Client: This site on a 2Fe-2S ferredoxin-type domain from Gammaproteobacteria mixes greasy side chains with charged ones. How does an antibody cover the former without stranding the latter away from water?

The target is: MITLTFVQPDDSRREIQAPLGANLMEVAVANGVDGILADCGGNLVCGTCHVVVPEAFQALLPEQSEMERDMLECVPHPQPNTRLCCQITLQAAHDGLELRVPLAQR

The starting Fv is: VH: QVQLVQSGAEVKKPGASVKLSCKASGYDSTNLYIHWVRQAPGQSLEWLGWINLDDGETQYSQKFQDRVTITRDTSARTSYMELSSLRSGDTAVYFCAREVKLRYLSLIDYWGKGTLVTVSS VL: DIQMTQSPDSLAVSLGERATINCKSSQSLLHSESGLNLLAWYQQKPGQPPKVLIYWDDNRYSGVPDRFSASGSGTDFTLTISSLQAADVAVYYCHQSFEEPWTFGQGTKVEIK

Predicted starting complex, target first:
């Protein structure tokens, strides 16, 4: 089990426990994290599960596919340090990670 | 983008105090640690201390702990650094910098533009 | 405290040639649990703040050209600029985040020969 924190636009925080190997999007949805919509269920045809991750921690996340990069350019407020939750499988190195929920998903 | 906006240059006499500010803004401010680091002319970077903007926890360099006070204004997301009993050796550019931290992993990844403090008699 | 020692203090390199900067720490920066060395390289141009280049082994920060690379482990680290350009004229610092107080190397000034 690892601990994740979702940070809302108003800076409120919500800690969530998740098992190793879990899909981050599925964890967020199962825990009812506000602002994580997951319209396409992780099929890389929407950006509604995107979160902001400090750029340094990209080193701990899977390399973005071209499809993920393309989809992230289509979100309401594209930022260089965003990731799609559906593309992240949780590992021990992610324990304590904070994920900022953007103002809008679509 | 994270941005750190620092207050303007100061000229002080020996024995005075100076209080500098650093306002943080940006979309990825999930880590709220602000470091203060100074650089004397022609010298390397010297760490003074840090503050957590959320809870106010601080750490100070042992060298400076008697003269440096780092504080915050949470609503303004601003850190302040006050250096007292100034002497000519305190002439330097004072930077604030943002640390991202995940357990044992730490990186200073954004720096303010710095504030020049000149101490002269 | 962890001492960070860079060599050389200054380096003059012809345009298009390789520049190599070394950094030694007084103790290992390898964090055994993560397998990462808690060291970063910074570039500082006159009148500007430092900017991060490469961190935690060889992770290049976004916007940093691929001519910048890093290697090394434990106590011995190297920053390499494979083909020096005019924009690379700066002072370079190594920095450890393994234990407080965080410390920087003394800097290496890179100039065009």
């Amino acid at each position: 089990m690892i601990t994740l924190t979702f940070v809302q636009p108003d800076d409120s925080r919500r800690e969530i426990q998740a098992p190793l190997g879990a899909n981050l999007m599925e964890v967020a949805v199962a825990n009812g994290v506000d602002g994580i919509l997951a319209d396409c269920g992780g099929n890389l045809v929407c950006g509604t599960c995107h979160v902001v991750v400090p750029e340094a921690f990209q080193a701990l996340l899977p390399e973005q596919s071209e499809m993920e990069r393309d989809m992230l350019e289509c979100v309401p407020h594209p930022q260089p340090n965003t990731r799609l939750c559906c593309q992240i499988t949780l590992q021990a190195a992610h324990d304590g990670l904070e994920l900022r929920v953007p103002l809008a998903q679509r | 983008q994270v941005q750190l906006v620092q207050s303007g240059a100061e000229v002080k006499k020996p024995g005075a105090s100076v209080k500098l500010s650093c306002k943080a803004s940006g979309y990825d401010s999930t880590n709220l640690y602000i470091h203060w680091v100074r650089q004397a002319p022609g010298q390397s970077l010297e760490w003074l201390g840090w503050i957590n903007l959320d809870d106010g926890e601080t750490q100070y360099s042992q060298k400076f702990q008697d003269r440096v006070t780092i504080t915050r204004d949470t609503s303004a997301r601003t850190s302040y650094m006050e250096l007292s009993s100034l002497r000519s050796g305190d002439t330097a550019v004072y930077f604030c910098a943002r640390e991202v931290k995940l357990r044992y992993l730490s990186l200073i990844d954004y720096w303010g533009k710095g504030t020049l403090v000149t101490v002269s008699s | 405290d962890i001492q960070m020692t860079q060599s050389p203090d200054s380096l003059a390199v012809s345009l298009g040639e390789r520049a190599t900067i070394n950094c030694k720490s007084s103790q290992s920066l390898l964090h055994s649990e993560s397998g990462l060395n808690l060291l970063a390289w910074y570039q500082q141009k006159p009148g500007q703040p430092p900017k991060v280049l490469i961190y935690w082994d060889d992770n290049r920060y976004s916007g940093v050209p691929d001519r910048f690379s890093a290697s090394g482990s434990g106590t011995d680290f190297t920053l390499t600029i494979s083909s020096l350009q005019a924009a690379d004229v700066a002072v370079y610092y190594c920095h450890q985040s393994f234990e407080e107080p965080w410390t920087f190397g003394q800097g290496t000034k890179v100039e065009i020969k």

Consultant: We can weigh that swap by swap, comparing each variant with the incumbent, the best design so far. All structures and binding effects here are computed rather than measured. HC and LC mark the antibody's heavy and light chains, each numbered sequentially; residues without those labels are the target's.

Client: HC V100, in CDR-H3, rests against the target's P54 and F57. Give a verdict on HC V100T: tighter, looser, or the same?

Consultant: Much looser, by prediction, so the starting design stays. The variant has no reliable docked position. Threonine is nearly valine's shape, which suggests the trouble is putting a hydroxyl against two nonpolar rings.

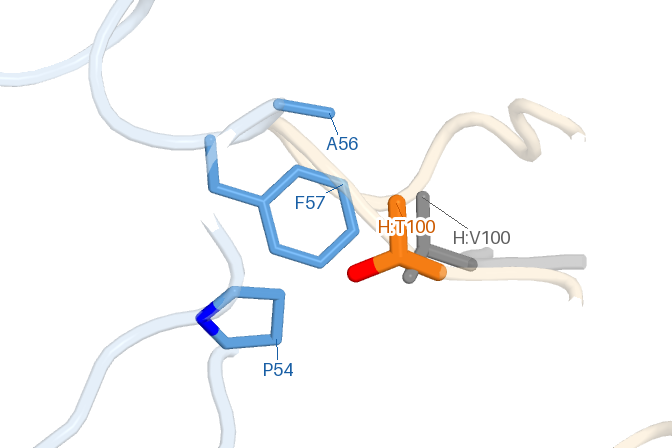
HC V100T beside the target's P54, A56 and F57, with the old side chain gray, the new one orange and the target's residues blue. Dashes in these pictures mark polar contacts in a single prediction; the text follows the consensus of the predictions, so the two can differ.

Client: LC Y61, in CDR-L2, lies against E55. Does LC Y61S leave binding better or worse than the incumbent's?

Consultant: Worse in the prediction, so tyrosine stays. Again the binding arrangement is uncertain. Serine may simply be too small to cover the carbon stem of the glutamate.

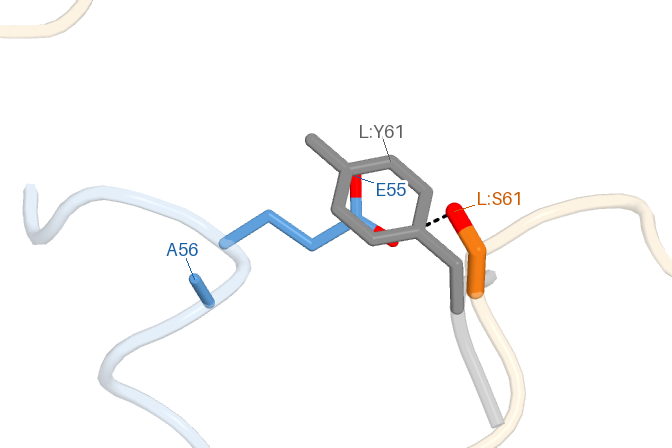
LC Y61S with the target's E55 and A56.

Client: LC S34, in CDR-L1, has no lasting contact with the target. Does LC S34V cost us anything?

Consultant: No, it gains predicted binding and becomes the incumbent. Valine meets A92 and A93, whose methyl groups plausibly suit a small hydrophobic partner. Elsewhere, HC R103 adds a backbone-to-backbone hydrogen bond with D95, LC W56 trades contact with A56 for L60, and HC D28 loses its hydrogen bond to N81.

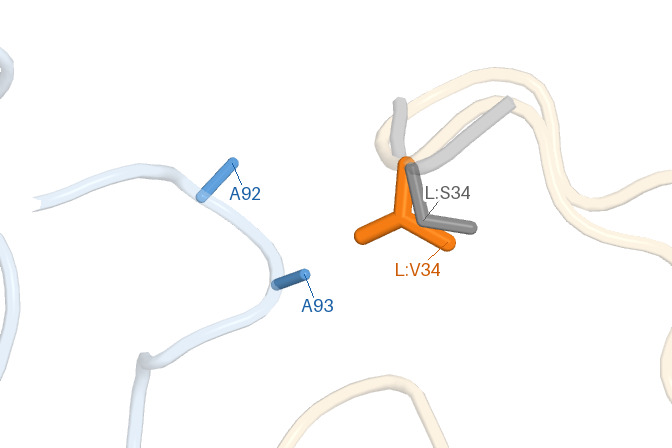
LC S34V with the target's A92 and A93, the old binder laid onto the new pose.

Client: Besides that backbone bond, HC R103 in CDR-H3 leans on D95 and forms a salt bridge with it. Does the HC R103Y variant lose affinity?

Consultant: Yes, a great deal of predicted affinity, so arginine stays. Tyrosine keeps the packing and the backbone bond but cannot make the salt bridge. That points to the positive charge as what matters opposite this aspartate.

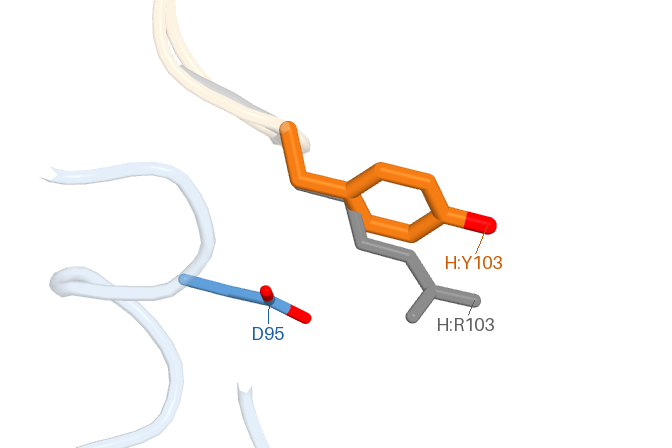
HC R103Y with the target's D95.

Client: HC Y110, in CDR-H3, makes no steady contact. Good or bad for binding: HC Y110F?

Consultant: Neither, as modelled, and the incumbent stands. Phenylalanine makes no steady contact either, so the hydroxyl seems to contribute little in this design.

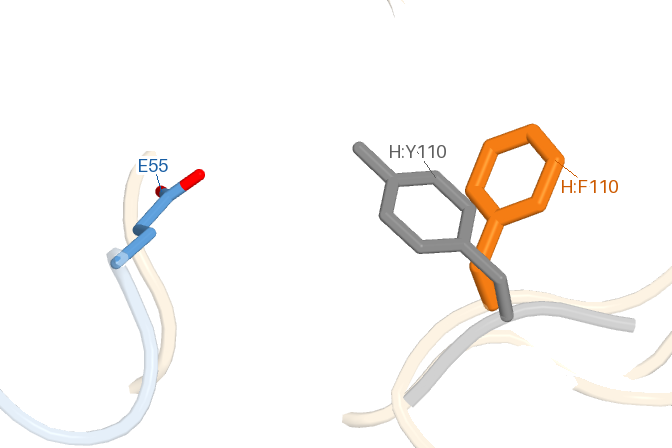
HC Y110F with the target's E55.

Client: LC H31, in CDR-L1, also has no regular partner on the target. Tell me plainly whether LC H31N helps or harms.

Consultant: It is predicted to help, and it is carried forward. Asparagine finds no partner of its own, but on the other chain HC T30 now touches V7 and hydrogen-bonds to E98. Any effect looks indirect, and the contacts don't reveal its cause.

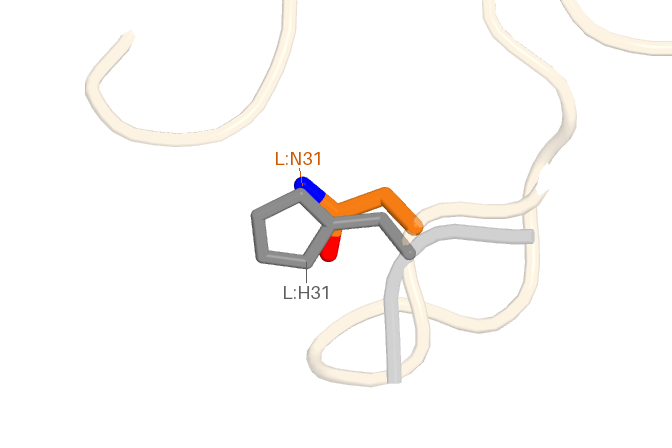
LC H31N, with no target residue close enough to draw.

Client: HC D55, in CDR-H2, doesn't consistently reach the target. What is the verdict on HC D55S?

Consultant: About the same computed binding, so we keep the aspartate. Serine doesn't engage the target either. HC T30 loses both contacts it has just gained, which suggests they are dispensable.

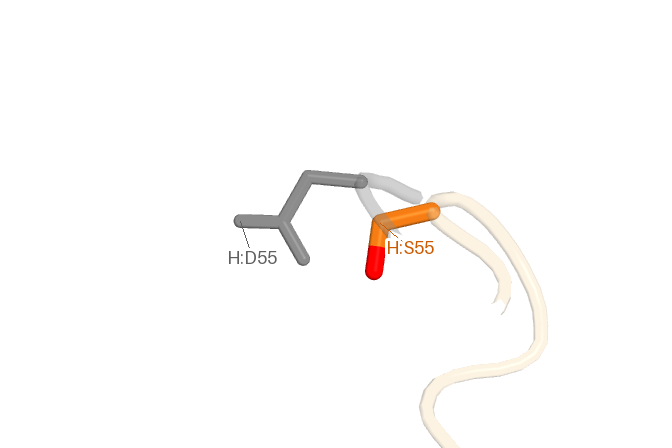
HC D55S, with no target residue close enough to draw.

Client: HC N31, in CDR-H1, makes a backbone hydrogen bond to E98, and LC Y61 now touches both E55 and A56. Are HC N31S and LC Y61L together better or worse than the incumbent?

Consultant: Better, by prediction, and the pair becomes the incumbent. HC S31 only grazes E98, and HC T30 loses its hydrogen bond there. LC L61 keeps the contact with E55 but not A56. Leucine may supply bulk that serine lacked at that position, but the contacts don't explain the gain, and neither swap can take the credit alone.

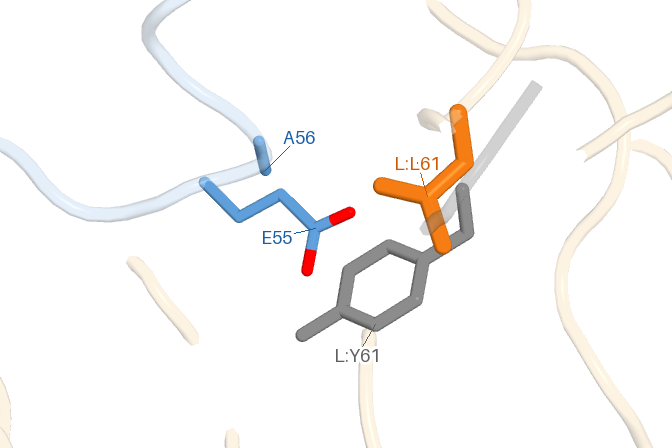
LC Y61L with the target's E55 and A56.

Client: LC S62, in CDR-L2, also sits against E55. Does LC S62G cost any binding?

Consultant: No cost is predicted, but no gain either, so serine stays. Glycine hydrogen-bonds to E55 through its backbone, which may be why the side chain can be spared.

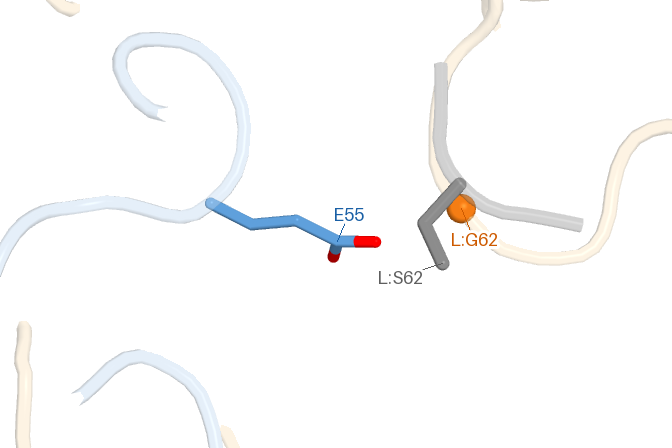
LC S62G with the target's E55.

Client: In CDR-H3, HC Y104 brushes A92 and D95, and HC D109 brushes A56. Does a variant with HC Y104L and HC D109Y lose affinity?

Consultant: Yes, predicted affinity falls, and neither swap is kept. HC L104 just skims A92, while HC Y109 settles against A56. HC V100 also gains A56 and HC L105 gains A93, but LC Y55 loses its packing on A56 and A59, and LC S62 loses E55. The new ring may crowd the light chain off that helix, though either swap could be responsible.

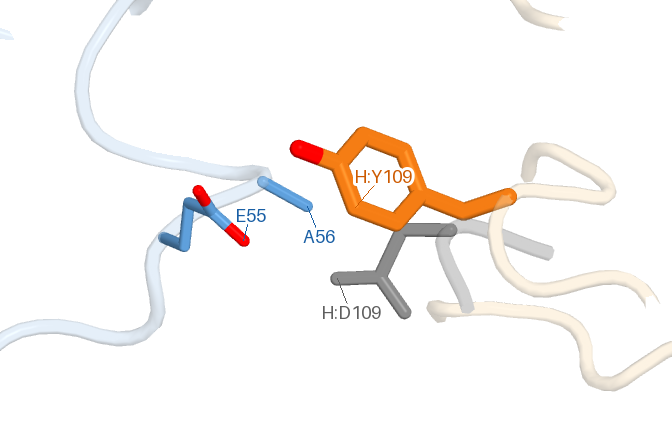
HC D109Y with the target's E55 and A56.

Client: HC S31 grazes E98, and LC V34 rests on A93. Good or bad: HC S31D with LC V34S?

Consultant: Very bad for predicted binding, so the incumbent stands. Neither new residue holds a contact, HC L105 loses L60, and LC Y55 loses A59. Giving up the valine undoes an earlier gain, and aspartate may be repelled by E98, but their shares can't be separated.

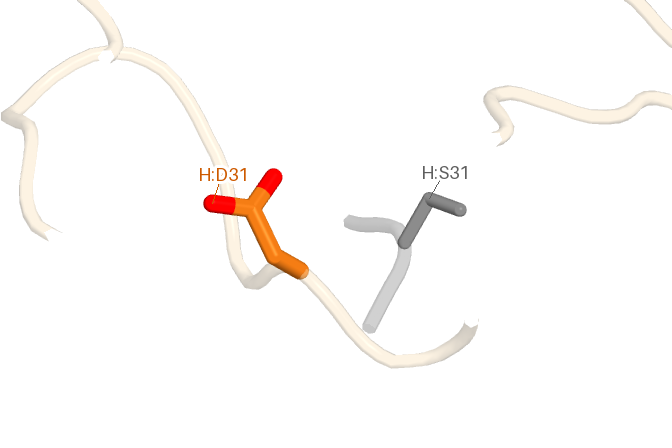
HC S31D, the old binder laid onto the new pose, with no target residue close enough to draw.

Client: LC N59, in CDR-L2, lies against A59. Does LC N59M help or harm?

Consultant: Neither, really, in the prediction, so asparagine stays. Methionine reaches both A59 and L60, and HC D109 now meets A56. However, LC Y55 loses A59 and LC S62 loses E55, so the gains and losses may cancel.

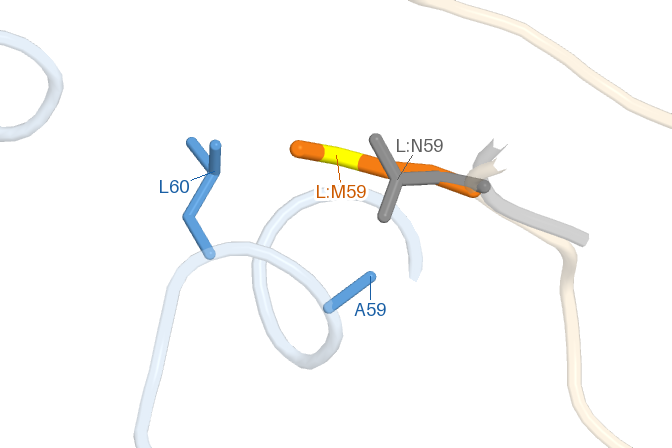
LC N59M with the target's A59 and L60.

Client: HC S31 is just within reach of E98, as HC Y104 is of A92 and D95. Tighter, looser or the same with HC S31L and HC Y104L?

Consultant: Looser, as modelled, and both are set aside. HC L31 has no steady contact, and HC L104 only skims A92. Both losing variants with leucine at HC 104 also carry another swap, so it is suspect but unproven. These faint contacts explain little.

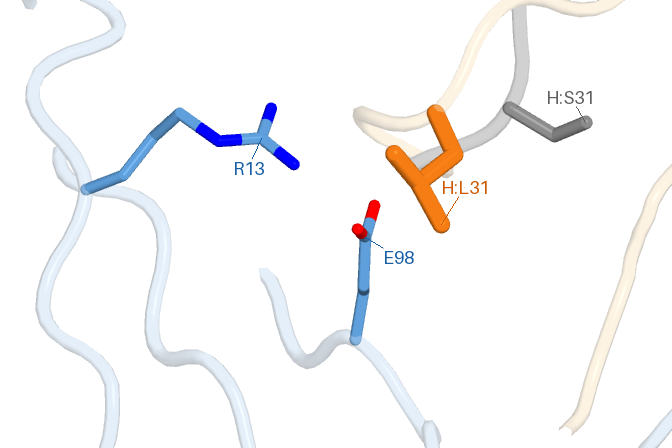
HC S31L with the target's R13 and E98.

Client: LC Y55, a framework residue, covers A56 and A59 and hydrogen-bonds to the backbone of A56. Is LC Y55I better or worse when paired with HC Y104N, at the position brushing A92 and D95?

Consultant: Far worse by prediction, so both tyrosines stay. HC N104 keeps those faint contacts, but LC I55 hardly reaches either alanine and has no hydroxyl for the hydrogen bond. LC L61 and LC S62 both let go of E55, although HC L105 gains A93 and HC D109 gains A56. A weakened hold on that helix is a plausible cause, but HC Y104N may contribute.

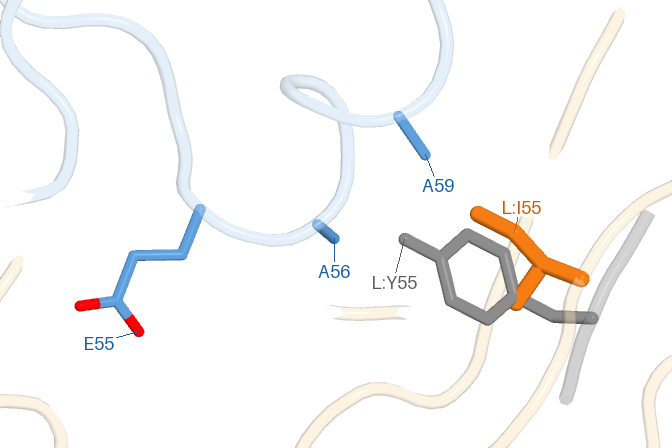
LC Y55I with the target's E55, A56 and A59.

Client: HC S29, in CDR-H1, lightly touches V7, R13, E98 and R100. Does HC S29D cost us anything?

Consultant: No, predicted binding holds about level, and the incumbent stays. The aspartate makes a backbone hydrogen bond to R100, but no salt bridge appears despite the nearby arginines, which may be why the charge buys nothing.

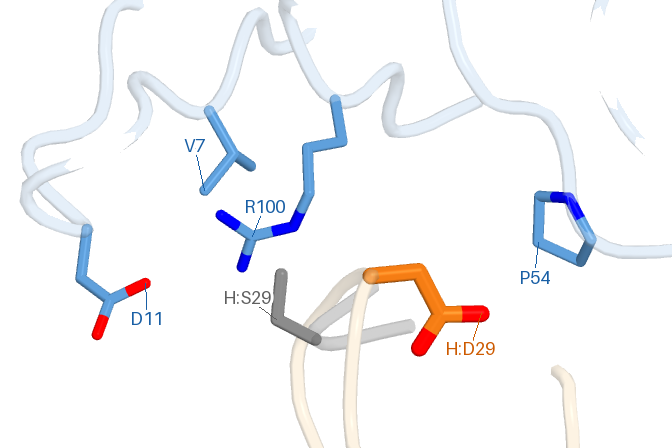
HC S29D with the target's V7, D11, P54 and R100.

Client: Which design comes out best overall?

Consultant: The one carrying HC N31S, LC H31N, LC S34V and LC Y61L. It is predicted to bind far better than the start, with a confidently modelled interface.

Its sequence is: VH: QVQLVQSGAEVKKPGASVKLSCKASGYDSTSLYIHWVRQAPGQSLEWLGWINLDDGETQYSQKFQDRVTITRDTSARTSYMELSSLRSGDTAVYFCAREVKLRYLSLIDYWGKGTLVTVSS VL: DIQMTQSPDSLAVSLGERATINCKSSQSLLNSEVGLNLLAWYQQKPGQPPKVLIYWDDNRLSGVPDRFSASGSGTDFTLTISSLQAADVAVYYCHQSFEEPWTFGQGTKVEIK

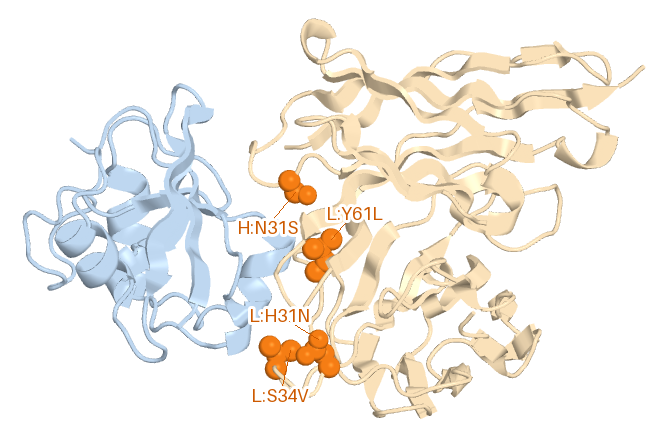
The whole final complex, with the target pale blue, the binder pale orange and the side chains that differ from the start as orange spheres.

Client: So what does this target want from a binder?

Consultant: The predictions favor nonpolar cover around F57, supplied by HC V100, HC L102 and LC W56, with HC L105 on neighboring L60. They favor a positive charge at HC 103 opposite D95, and a small hydrophobic side chain at LC 34 against A93. Along the helix from E55 to A59, they favor a sizeable side chain at LC 61 and probably tyrosine at LC 55, which both packs and hydrogen-bonds. Asparagine at LC 31 is favored for unclear reasons.

They argue against a hydroxyl at HC 100, losing the charge at HC 103, and serine at LC 34 or LC 61. More tentatively, since those swaps come in pairs, they favor leaving HC Y104 and HC S31 alone. New contacts around the helix bring no predicted gain in the variants where existing ones are lost alongside them.